The target is the macrodomain Ter protein of Yersinia pestis. Its binding site is a helical stretch near the C-terminus, where hydrophobic side chains lie among charged and polar ones.

Here is the target's sequence: MKYQQLENLESGWKWAYLVKKHREGEAITRHIENSAAQDAVEQLMKLENEPVKVQEWIDAHMNVNLATRMKQTIRARRKRHFNAEHQHTRKKSIDLEFLVWQRLAVLARRRGNTLSDTVVQLIEDAERKEKYASQMSSLKQDLKDILDKEV

And here is the starting design, an 86-residue minibinder: SLGQRIADRLVPREQRPPQSPLVPIAAILAEQVEEAIRAAGSDPDDEDARERRIVRGGLDAMDDYDAADATPAALEELLRRLRRLR

A model of the two together, with the target as the first chain:
């Protein structure tokens, strides 16, 4: 799904690029006739979250000269996006008190994991518990409200 | 209906992979309420009593899930209890 997620992201970038260029007064379509150009722009405005349809629109309607400039802009943005994600995977070191480290090592051994994997699991568990606790409390309150109103 | 109101609040209409245990919890509760109404058949007061019993049982099960520190095993037990509500 990695490639599909990237294509969806880039379709959003392409849509935003085209809308921006249109608002700046550039001709974004290949249509010479004003009514056909306006119809194509109106269609594009409805496609913000339709990645397949955005690409179909580009193939059918987009100004050919602008397409080259868009490809260059998207390529540069893709590179910046990849570099930002790469930087977020850099390793960092932390210091732990010995007894804390020892308890973590025992836990990691029990789970059959590295220390790093164990820390990831603990973080994910904590984040999941916090998110689910809020959602569960909201559901429980909704159910309590329903019971109280049916007096 | 109560089941529809629960489903509308917590289950997305679009089919996405669930990211939350609340999606199956709400779906099961809605199913149990609808089945309890169907089993009641004809009496609005009996329908209401059955609905309230299901909701109250669901709240109790959710409280126990929270008390068990919301572990994956507690979630499995919660879902099992919800499916057995009568």
């Amino acid at each position: 799904m990695k490639y599909q997620q990237l294509e969806n992201l880039e379709s959003g970038w392409k849509w935003a690029y085209l809308v921006k260029k249109h608002r700046e007064g550039e001709a974004i379509t290949r249509h010479i006739e004003n009514s056909a150009a306006q119809d194509a722009v109106e269609q594009l405005m409805k496609l913000e979250n339709e990645p397949v349809k955005v690409q179909e629109w580009i193939d059918a309607h987009m100004n050919v000269n602008l397409a080259t400039r868009m490809k260059q802009t998207i390529r540069a943005r893709r590179k910046r996006h990849f570099n930002a994600e790469h930087q977020h995977t850099r390793k960092k070191s932390i210091d732990l008190e010995f007894l804390v480290w020892q308890r973590l090592a025992v836990l990691a051994r029990r789970r059959g994991n590295t220390l790093s994997d164990t820390v990831v699991q603990l973080i994910e568990d904590a984040e999941r518990k916090e998110k689910y606790a809020s959602q569960m409390s909201s559901l429980k309150q909704d159910l309590k409200d329903i019971l109280d109103k049916e007096v | 209906s109560l089941g529809q109101r629960i489903a509308d609040r917590l289950v997305p209409r679009e089919q996405r992979p669930p990211q939350s245990p609340l999606v199956p919890i709400a779906a099961i509760l809605a199913e149990q309420v609808e089945e309890a109404i169907r089993a009641a058949g004809s009496d609005p007061d009996d329908e209401d009593a059955r609905e309230r019993r299901i909701v109250r049982g669901g709240l109790d099960a959710m409280d126990d899930y929270d008390a068990a520190d919301a572990t994956p095993a507690a979630l499995e037990e919660l879902l099992r209890r919800l499916r057995r509500l009568r």

Nothing here is measured at the bench; every structure and outcome is a computed prediction. At each step we compare a variant with the template, the best design so far, from which it is made.

We begin with p.Leu2Tyr and p.Ile25Tyr, and the pair scores below the template. In the binder's first helix, Leu2 rests against target Ile146, while Ile25, in the second, only grazes target Met136 and Leu139. The variant cannot be placed with confidence, so its contacts are unknown. The larger rings may fit poorly, but we cannot say which is responsible.

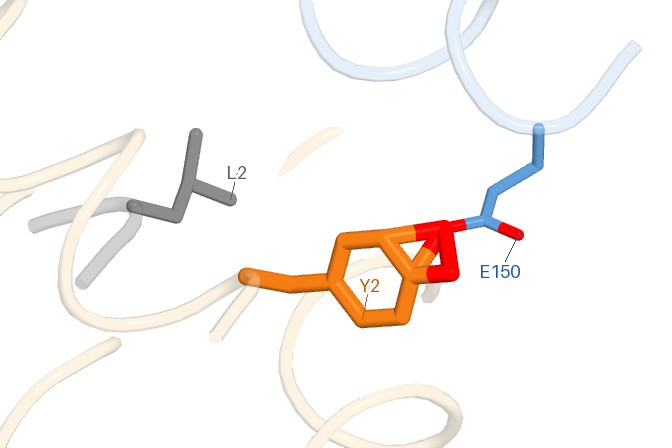
Here p.Leu2Tyr is overlaid near target Glu150, with the old side chain gray, the new one orange and the target blue. Here and below, any dashes link polar atoms that lie close in one sampled model; some don't hold up in repeat predictions, and the text doesn't count them.

Next comes p.Ser20Val, in a binder loop, and the predicted effect is about neutral. Serine hydrogen-bonds to target Gln135; valine, lacking a hydroxyl, leans on target Lys131 instead. Elsewhere the first helix loses packing while the second and third gain some, so the changes may cancel. We keep the template.

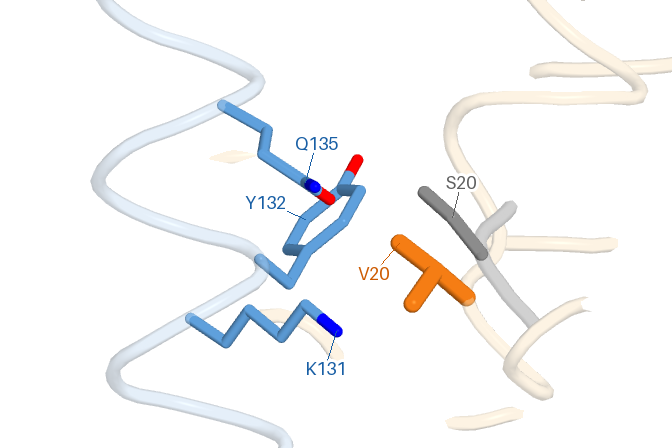
This is p.Ser20Val beside target Lys131, Tyr132 and Gln135.

Combining p.Arg5Trp with p.Leu59Trp brings a large predicted loss. Binder Arg5 lies against target Ile146, and Leu59, in the third helix, nestles among target Lys140, Leu143 and Lys144. No reliable arrangement emerges afterward. A space that suits leucine may be too tight for tryptophan, though either mutation could contribute.

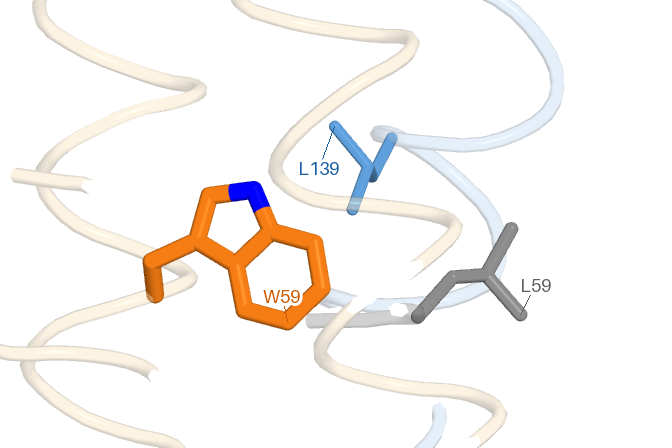
The overlay shows p.Leu59Trp with target Leu139.

Now take p.Gln19Lys and p.Arg52Tyr, which are predicted to diminish binding. The binder's loop residue Gln19 hardly reaches target Tyr132. Its third-helix Arg52 does more, touching target Leu147 and Glu150 and hydrogen-bonding to the Leu147 backbone. The variant's placement is uncertain; losing arginine's reach could matter, as could adding a lysine near a lysine-rich helix.

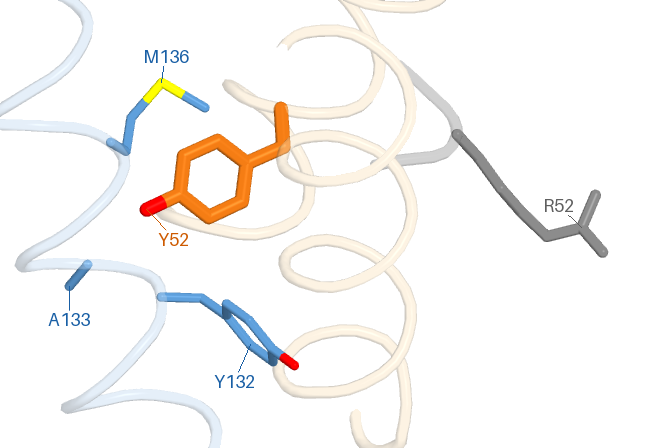
Here p.Arg52Tyr is overlaid near target Tyr132, Ala133 and Met136.

With p.Pro21Met and p.Ile25Tyr, both in the second helix, the predicted effect is negative. Binder Pro21 sits against target Tyr132, and the variant gives no dependable contacts to compare. Proline's rigid ring may help shape this corner. Still, both variants carrying Tyr25 fall behind, so the tyrosine is also a suspect.

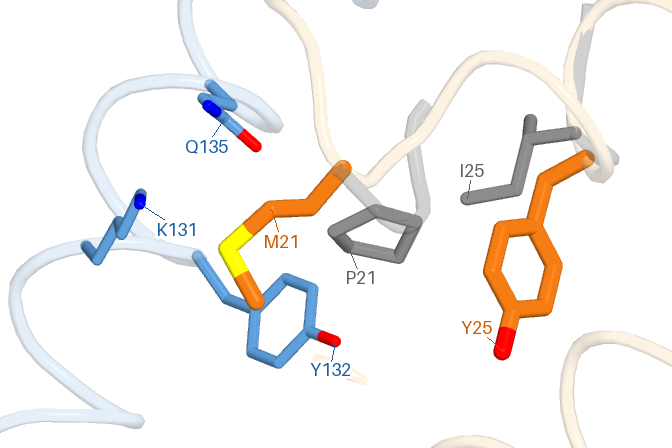
We see p.Pro21Met and p.Ile25Tyr overlaid beside target Lys131, Tyr132 and Gln135.

The next step pairs p.Asp66Glu with p.Asp69Gly, and it scores above the template. In the binder's third helix, Glu66 keeps aspartate's salt bridge to target Lys140 and, being one carbon longer, also reaches target Met136. In the following loop, Gly69 gives up a salt bridge to target Lys129, and binder Leu10 also leaves target Leu139. The added packing or a more flexible loop may outweigh those losses. Both mutations carry forward.

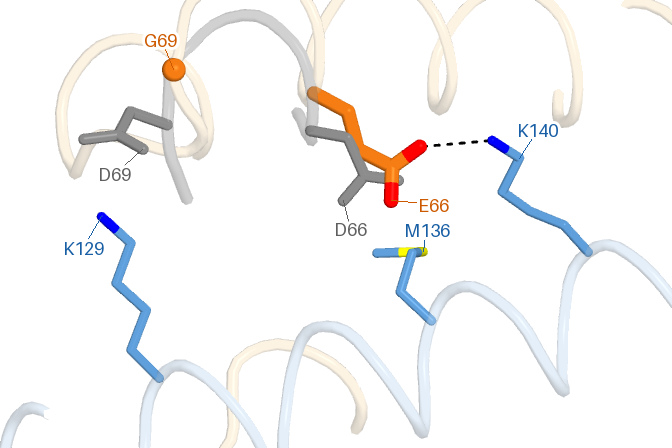
These are p.Asp66Glu and p.Asp69Gly with target Lys129, Met136 and Lys140.

Staying in the third helix, p.Val55Phe and p.Met62Trp score far below the new template. Binder Val55 meets target Leu143 and Leu147, and binder Met62 meets target Met136 and Lys140. With both enlarged, the binder finds no convincing position. Rigid aromatic rings plausibly crowd a face that already fits closely.

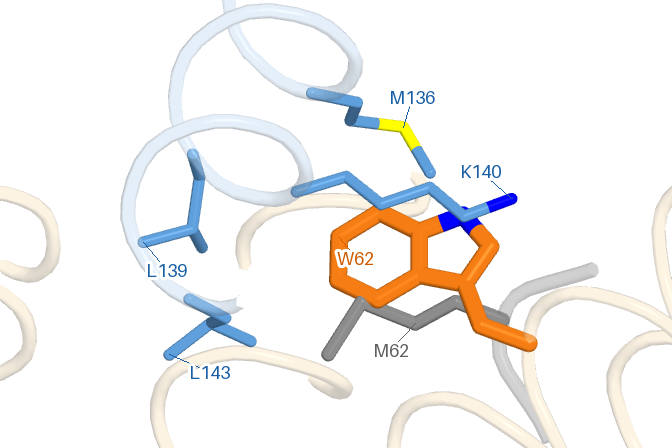
Target Met136, Leu139, Lys140 and Leu143 appear with p.Met62Trp.

For p.Arg9Asn with p.Leu59Thr, we get a predicted loss. Arg9, in the binder's first helix, forms a salt bridge with target Asp142, which neutral asparagine cannot replace. Threonine offers less hydrophobic surface than leucine to the patch around target Leu143. Either could explain the result, but the modelled complex is too uncertain to tell.

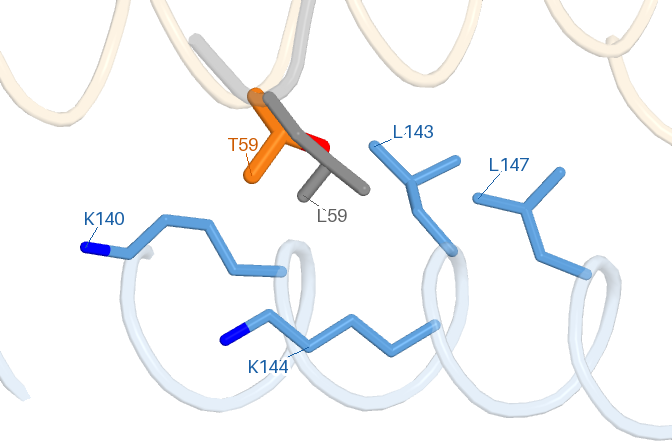
This is p.Leu59Thr with target Lys140, Leu143, Lys144 and Leu147.

On its own, p.Arg52Ile gives a slight predicted gain. Isoleucine stays against target Leu147 but loses arginine's hydrogen bond to that residue's backbone. A branched hydrocarbon is a natural neighbour for leucine, which suggests that packing alone can serve here. Ile52 enters the template.

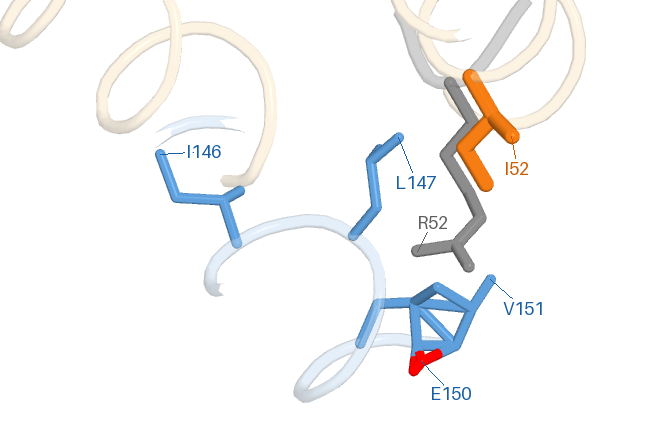
Here p.Arg52Ile appears with target Ile146, Leu147, Glu150 and Val151.

Together, p.Arg9Asn, p.Leu22Asn and p.Asp63Trp are predicted to diminish binding sharply. In the template, binder Arg9 and Asp63 pair with target Asp142 and Lys140, respectively, while second-helix Leu22 lies against target Gln135 and Met136. The new contacts cannot be trusted. Removing complementary charges from both the first and third helices is a plausible cause, though no mutation is isolated.

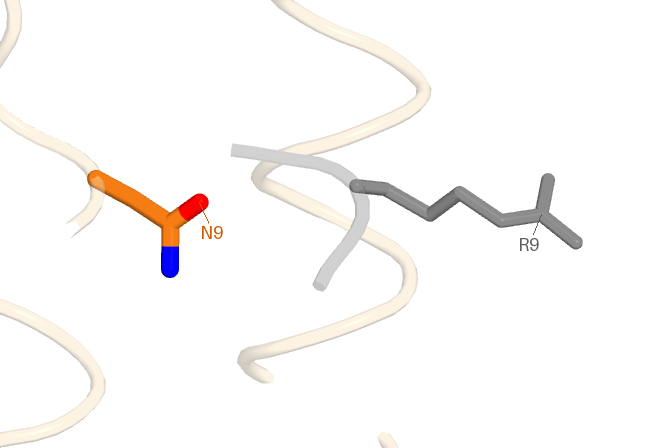
The overlay shows p.Arg9Asn, with no target residue near enough to draw.

When p.Arg13Tyr accompanies p.Leu22Asn, the variant scores about level with the template. Arg13, in the binder's first helix, has no steady partner, whereas tyrosine fits against target Ser138 and Leu139, hydrogen-bonding to their backbone and to Asp142. Binder Asn22 keeps leucine's packing and adds hydrogen bonds to target Gln135 and the Tyr132 backbone. These additions do not explain the flat result, although binder Arg9 now nears the like-charged target Lys149, which may offset them. Neither mutation is kept at this step.

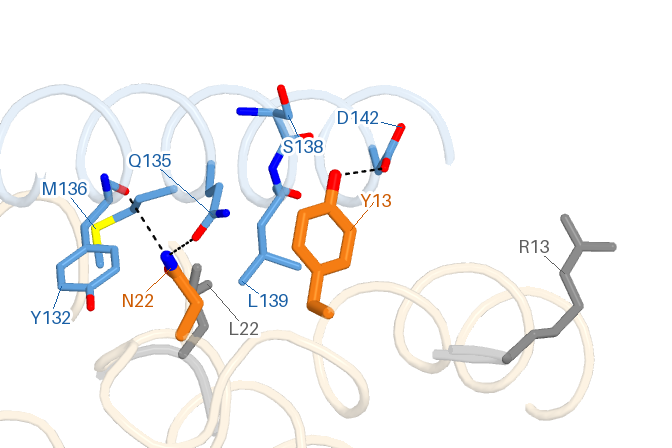
We see p.Leu22Asn and p.Arg13Tyr along target Tyr132, Gln135, Met136, Ser138, Leu139 and Asp142.

Now consider p.Arg13Tyr, p.Arg16Leu and p.Ile52Arg, a set predicted to boost binding. Binder Tyr13 again engages target Ser138, Leu139 and Asp142. In the loop, Leu16 settles against target Gln135, where arginine has no lasting contact. The restored Arg52 hydrogen-bonds to the backbone of target Leu147 and Glu150. Replacing idle arginines with side chains that pack may be what helps, but the credit belongs to the set, which becomes the template.

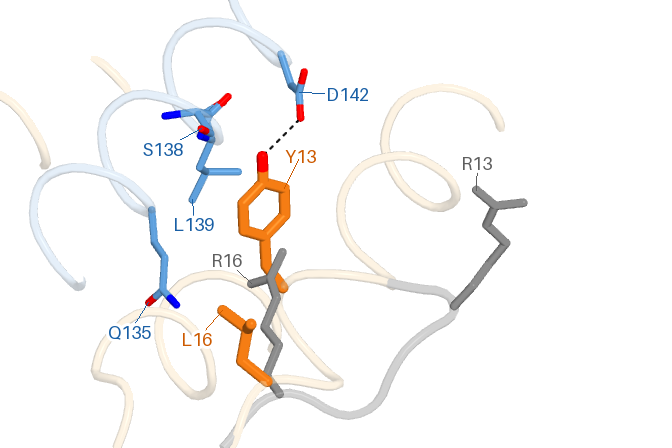
Here p.Arg13Tyr and p.Arg16Leu are overlaid beside target Gln135, Ser138, Leu139 and Asp142.

The predicted effect of p.Tyr13Asn, p.Asp63Tyr and p.Tyr65Trp is strongly negative. Asparagine probably cannot span the distance that binder Tyr13 covers to target Ser138, Leu139 and Asp142. In the third helix, position 63 loses the charge that pairs with target Lys140, and position 65 brings a larger ring to a spot facing target Met136. Without a credible placement, we cannot separate these effects.

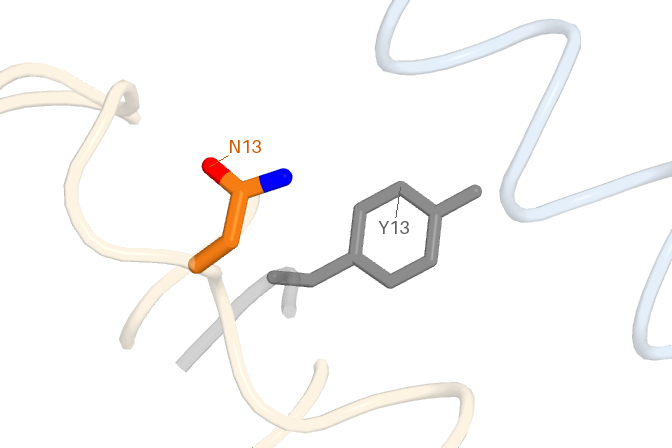
This overlay of p.Tyr13Asn has no target residue within drawing range.

Making p.Leu22Ile and p.Arg56Glu leaves predicted binding essentially unchanged. Binder Ile22 holds on to target Gln135 and Met136 and trades Leu139 for Tyr132. In the third helix, Glu56 only brushes target Leu147, which Arg56 rests against, and binder Arg52 loses its packing there too. The interface seems to tolerate this combination, and the template stands.

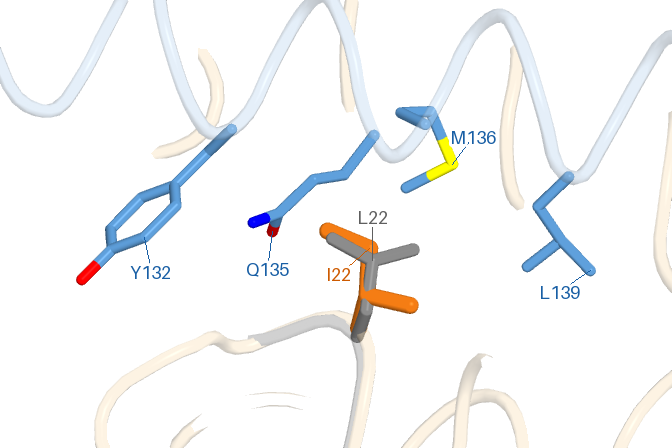
Target Tyr132, Gln135, Met136 and Leu139 are drawn with p.Leu22Ile.

From p.Gln19Glu with p.Leu22Asn comes a predicted gain. Binder Asn22 lets go of target Leu139, stays against Gln135 and Met136, and hydrogen-bonds to Gln135 and the Tyr132 backbone. An amide plausibly suits this partly polar patch. Binder Glu19, like glutamine, scarcely meets target Tyr132, though its charge may complement the target's lysines from a distance. Since Asn22 also appears in a neutral step, any benefit may depend on its company. Both mutations are kept.

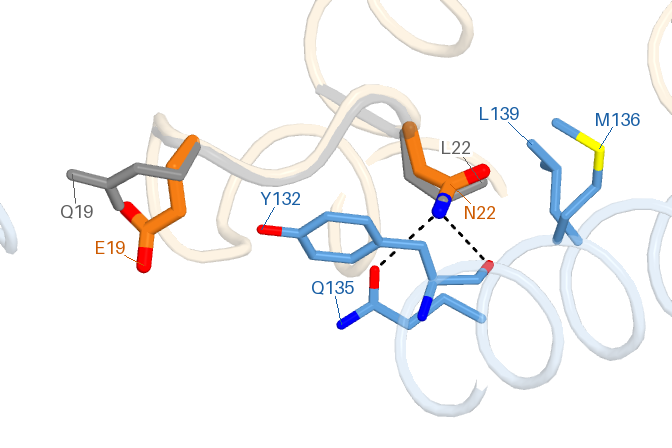
The overlay shows p.Leu22Asn and p.Gln19Glu with target Tyr132, Gln135, Met136 and Leu139.

In the third helix, p.Leu59Trp and p.Met62Phe produce a large predicted loss. Between them, binder Leu59 and Met62 cover the middle of the site, from target Met136 to Lys144. The variant has no well-defined position on the target. As with the earlier aromatic replacements here, crowding is a reasonable inference.

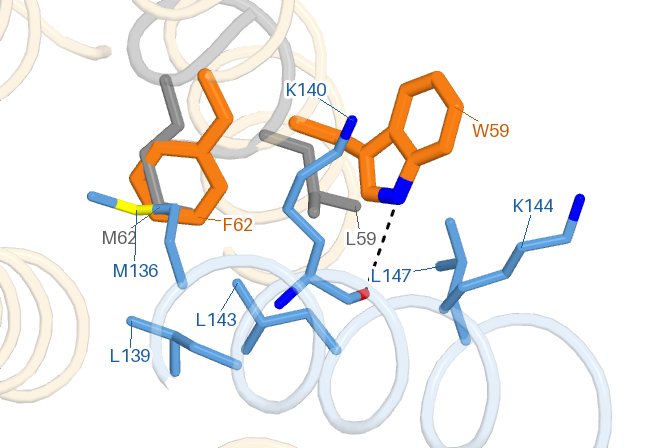
These are p.Met62Phe and p.Leu59Trp with target Met136, Leu139, Lys140, Leu143, Lys144 and Leu147.

The variant with p.Leu16Thr and p.Arg52His scores below the template. Binder Thr16 still touches target Gln135. Binder His52 still touches target Leu147, but loses arginine's backbone hydrogen bond and its contact with target Glu150. Isoleucine manages without that bond, so its loss alone is an unlikely explanation. Smaller hydrophobic surfaces may matter, as may binder Arg9 approaching target Lys149. We retain the template.

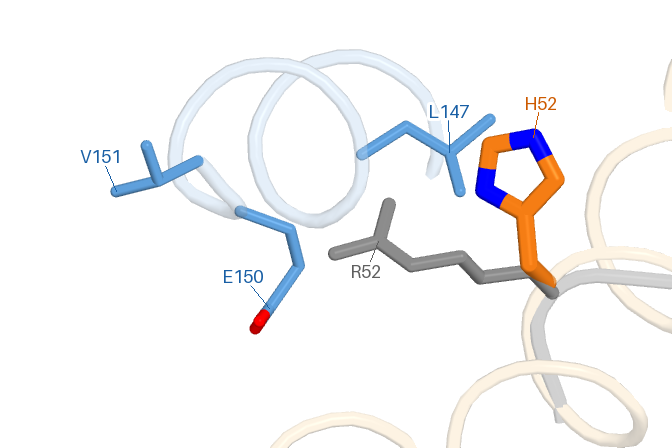
This is p.Arg52His beside target Leu147, Glu150 and Val151.

The best design overall therefore carries p.Arg13Tyr, p.Arg16Leu, p.Gln19Glu, p.Leu22Asn, p.Asp66Glu and p.Asp69Gly. It scores far above the start, and its interface is predicted with moderate confidence.

Here is its sequence: SLGQRIADRLVPYEQLPPESPNVPIAAILAEQVEEAIRAAGSDPDDEDARERRIVRGGLDAMDDYEAAGATPAALEELLRRLRRLR

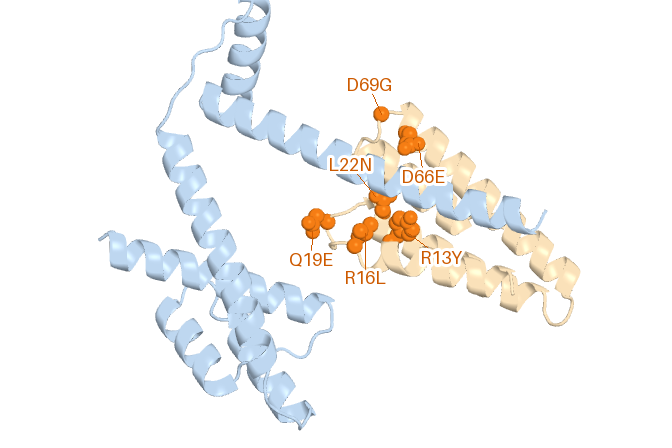
The whole complex shows the target in pale blue and the binder in pale orange, with side chains that differ from the start as orange spheres.

So what does this target want from a binder? At the centre, the predictions favor moderately sized hydrophobic side chains: binder Val55, Leu59 and Met62, laid along target Met136, Leu139, Leu143 and Leu147. Around them they favor matched charges, with binder Asp63 and Glu66 facing target Lys140, Arg9 facing target Asp142, and Arg5 facing target Glu150. At binder position 52, either arginine or isoleucine serves against target Leu147, with isoleucine slightly ahead in the only direct comparison.

Along the more polar stretch, the favored design mixes packing with hydrogen bonds. Binder Tyr13 meets target Ser138, Leu139 and Asp142, while binder Leu16, Ser20, Pro21 and Asn22 gather around target Tyr132 and Gln135. The mutations among these arrive in groups, so their individual worth stays open.

The predictions disfavor combinations that put bulky aromatics at binder positions 25, 55, 59 or 62, or strip the charge from positions 9 or 63. They favor keeping the close-fitting hydrophobic centre and the salt bridges beside it, and extending contact around the edges.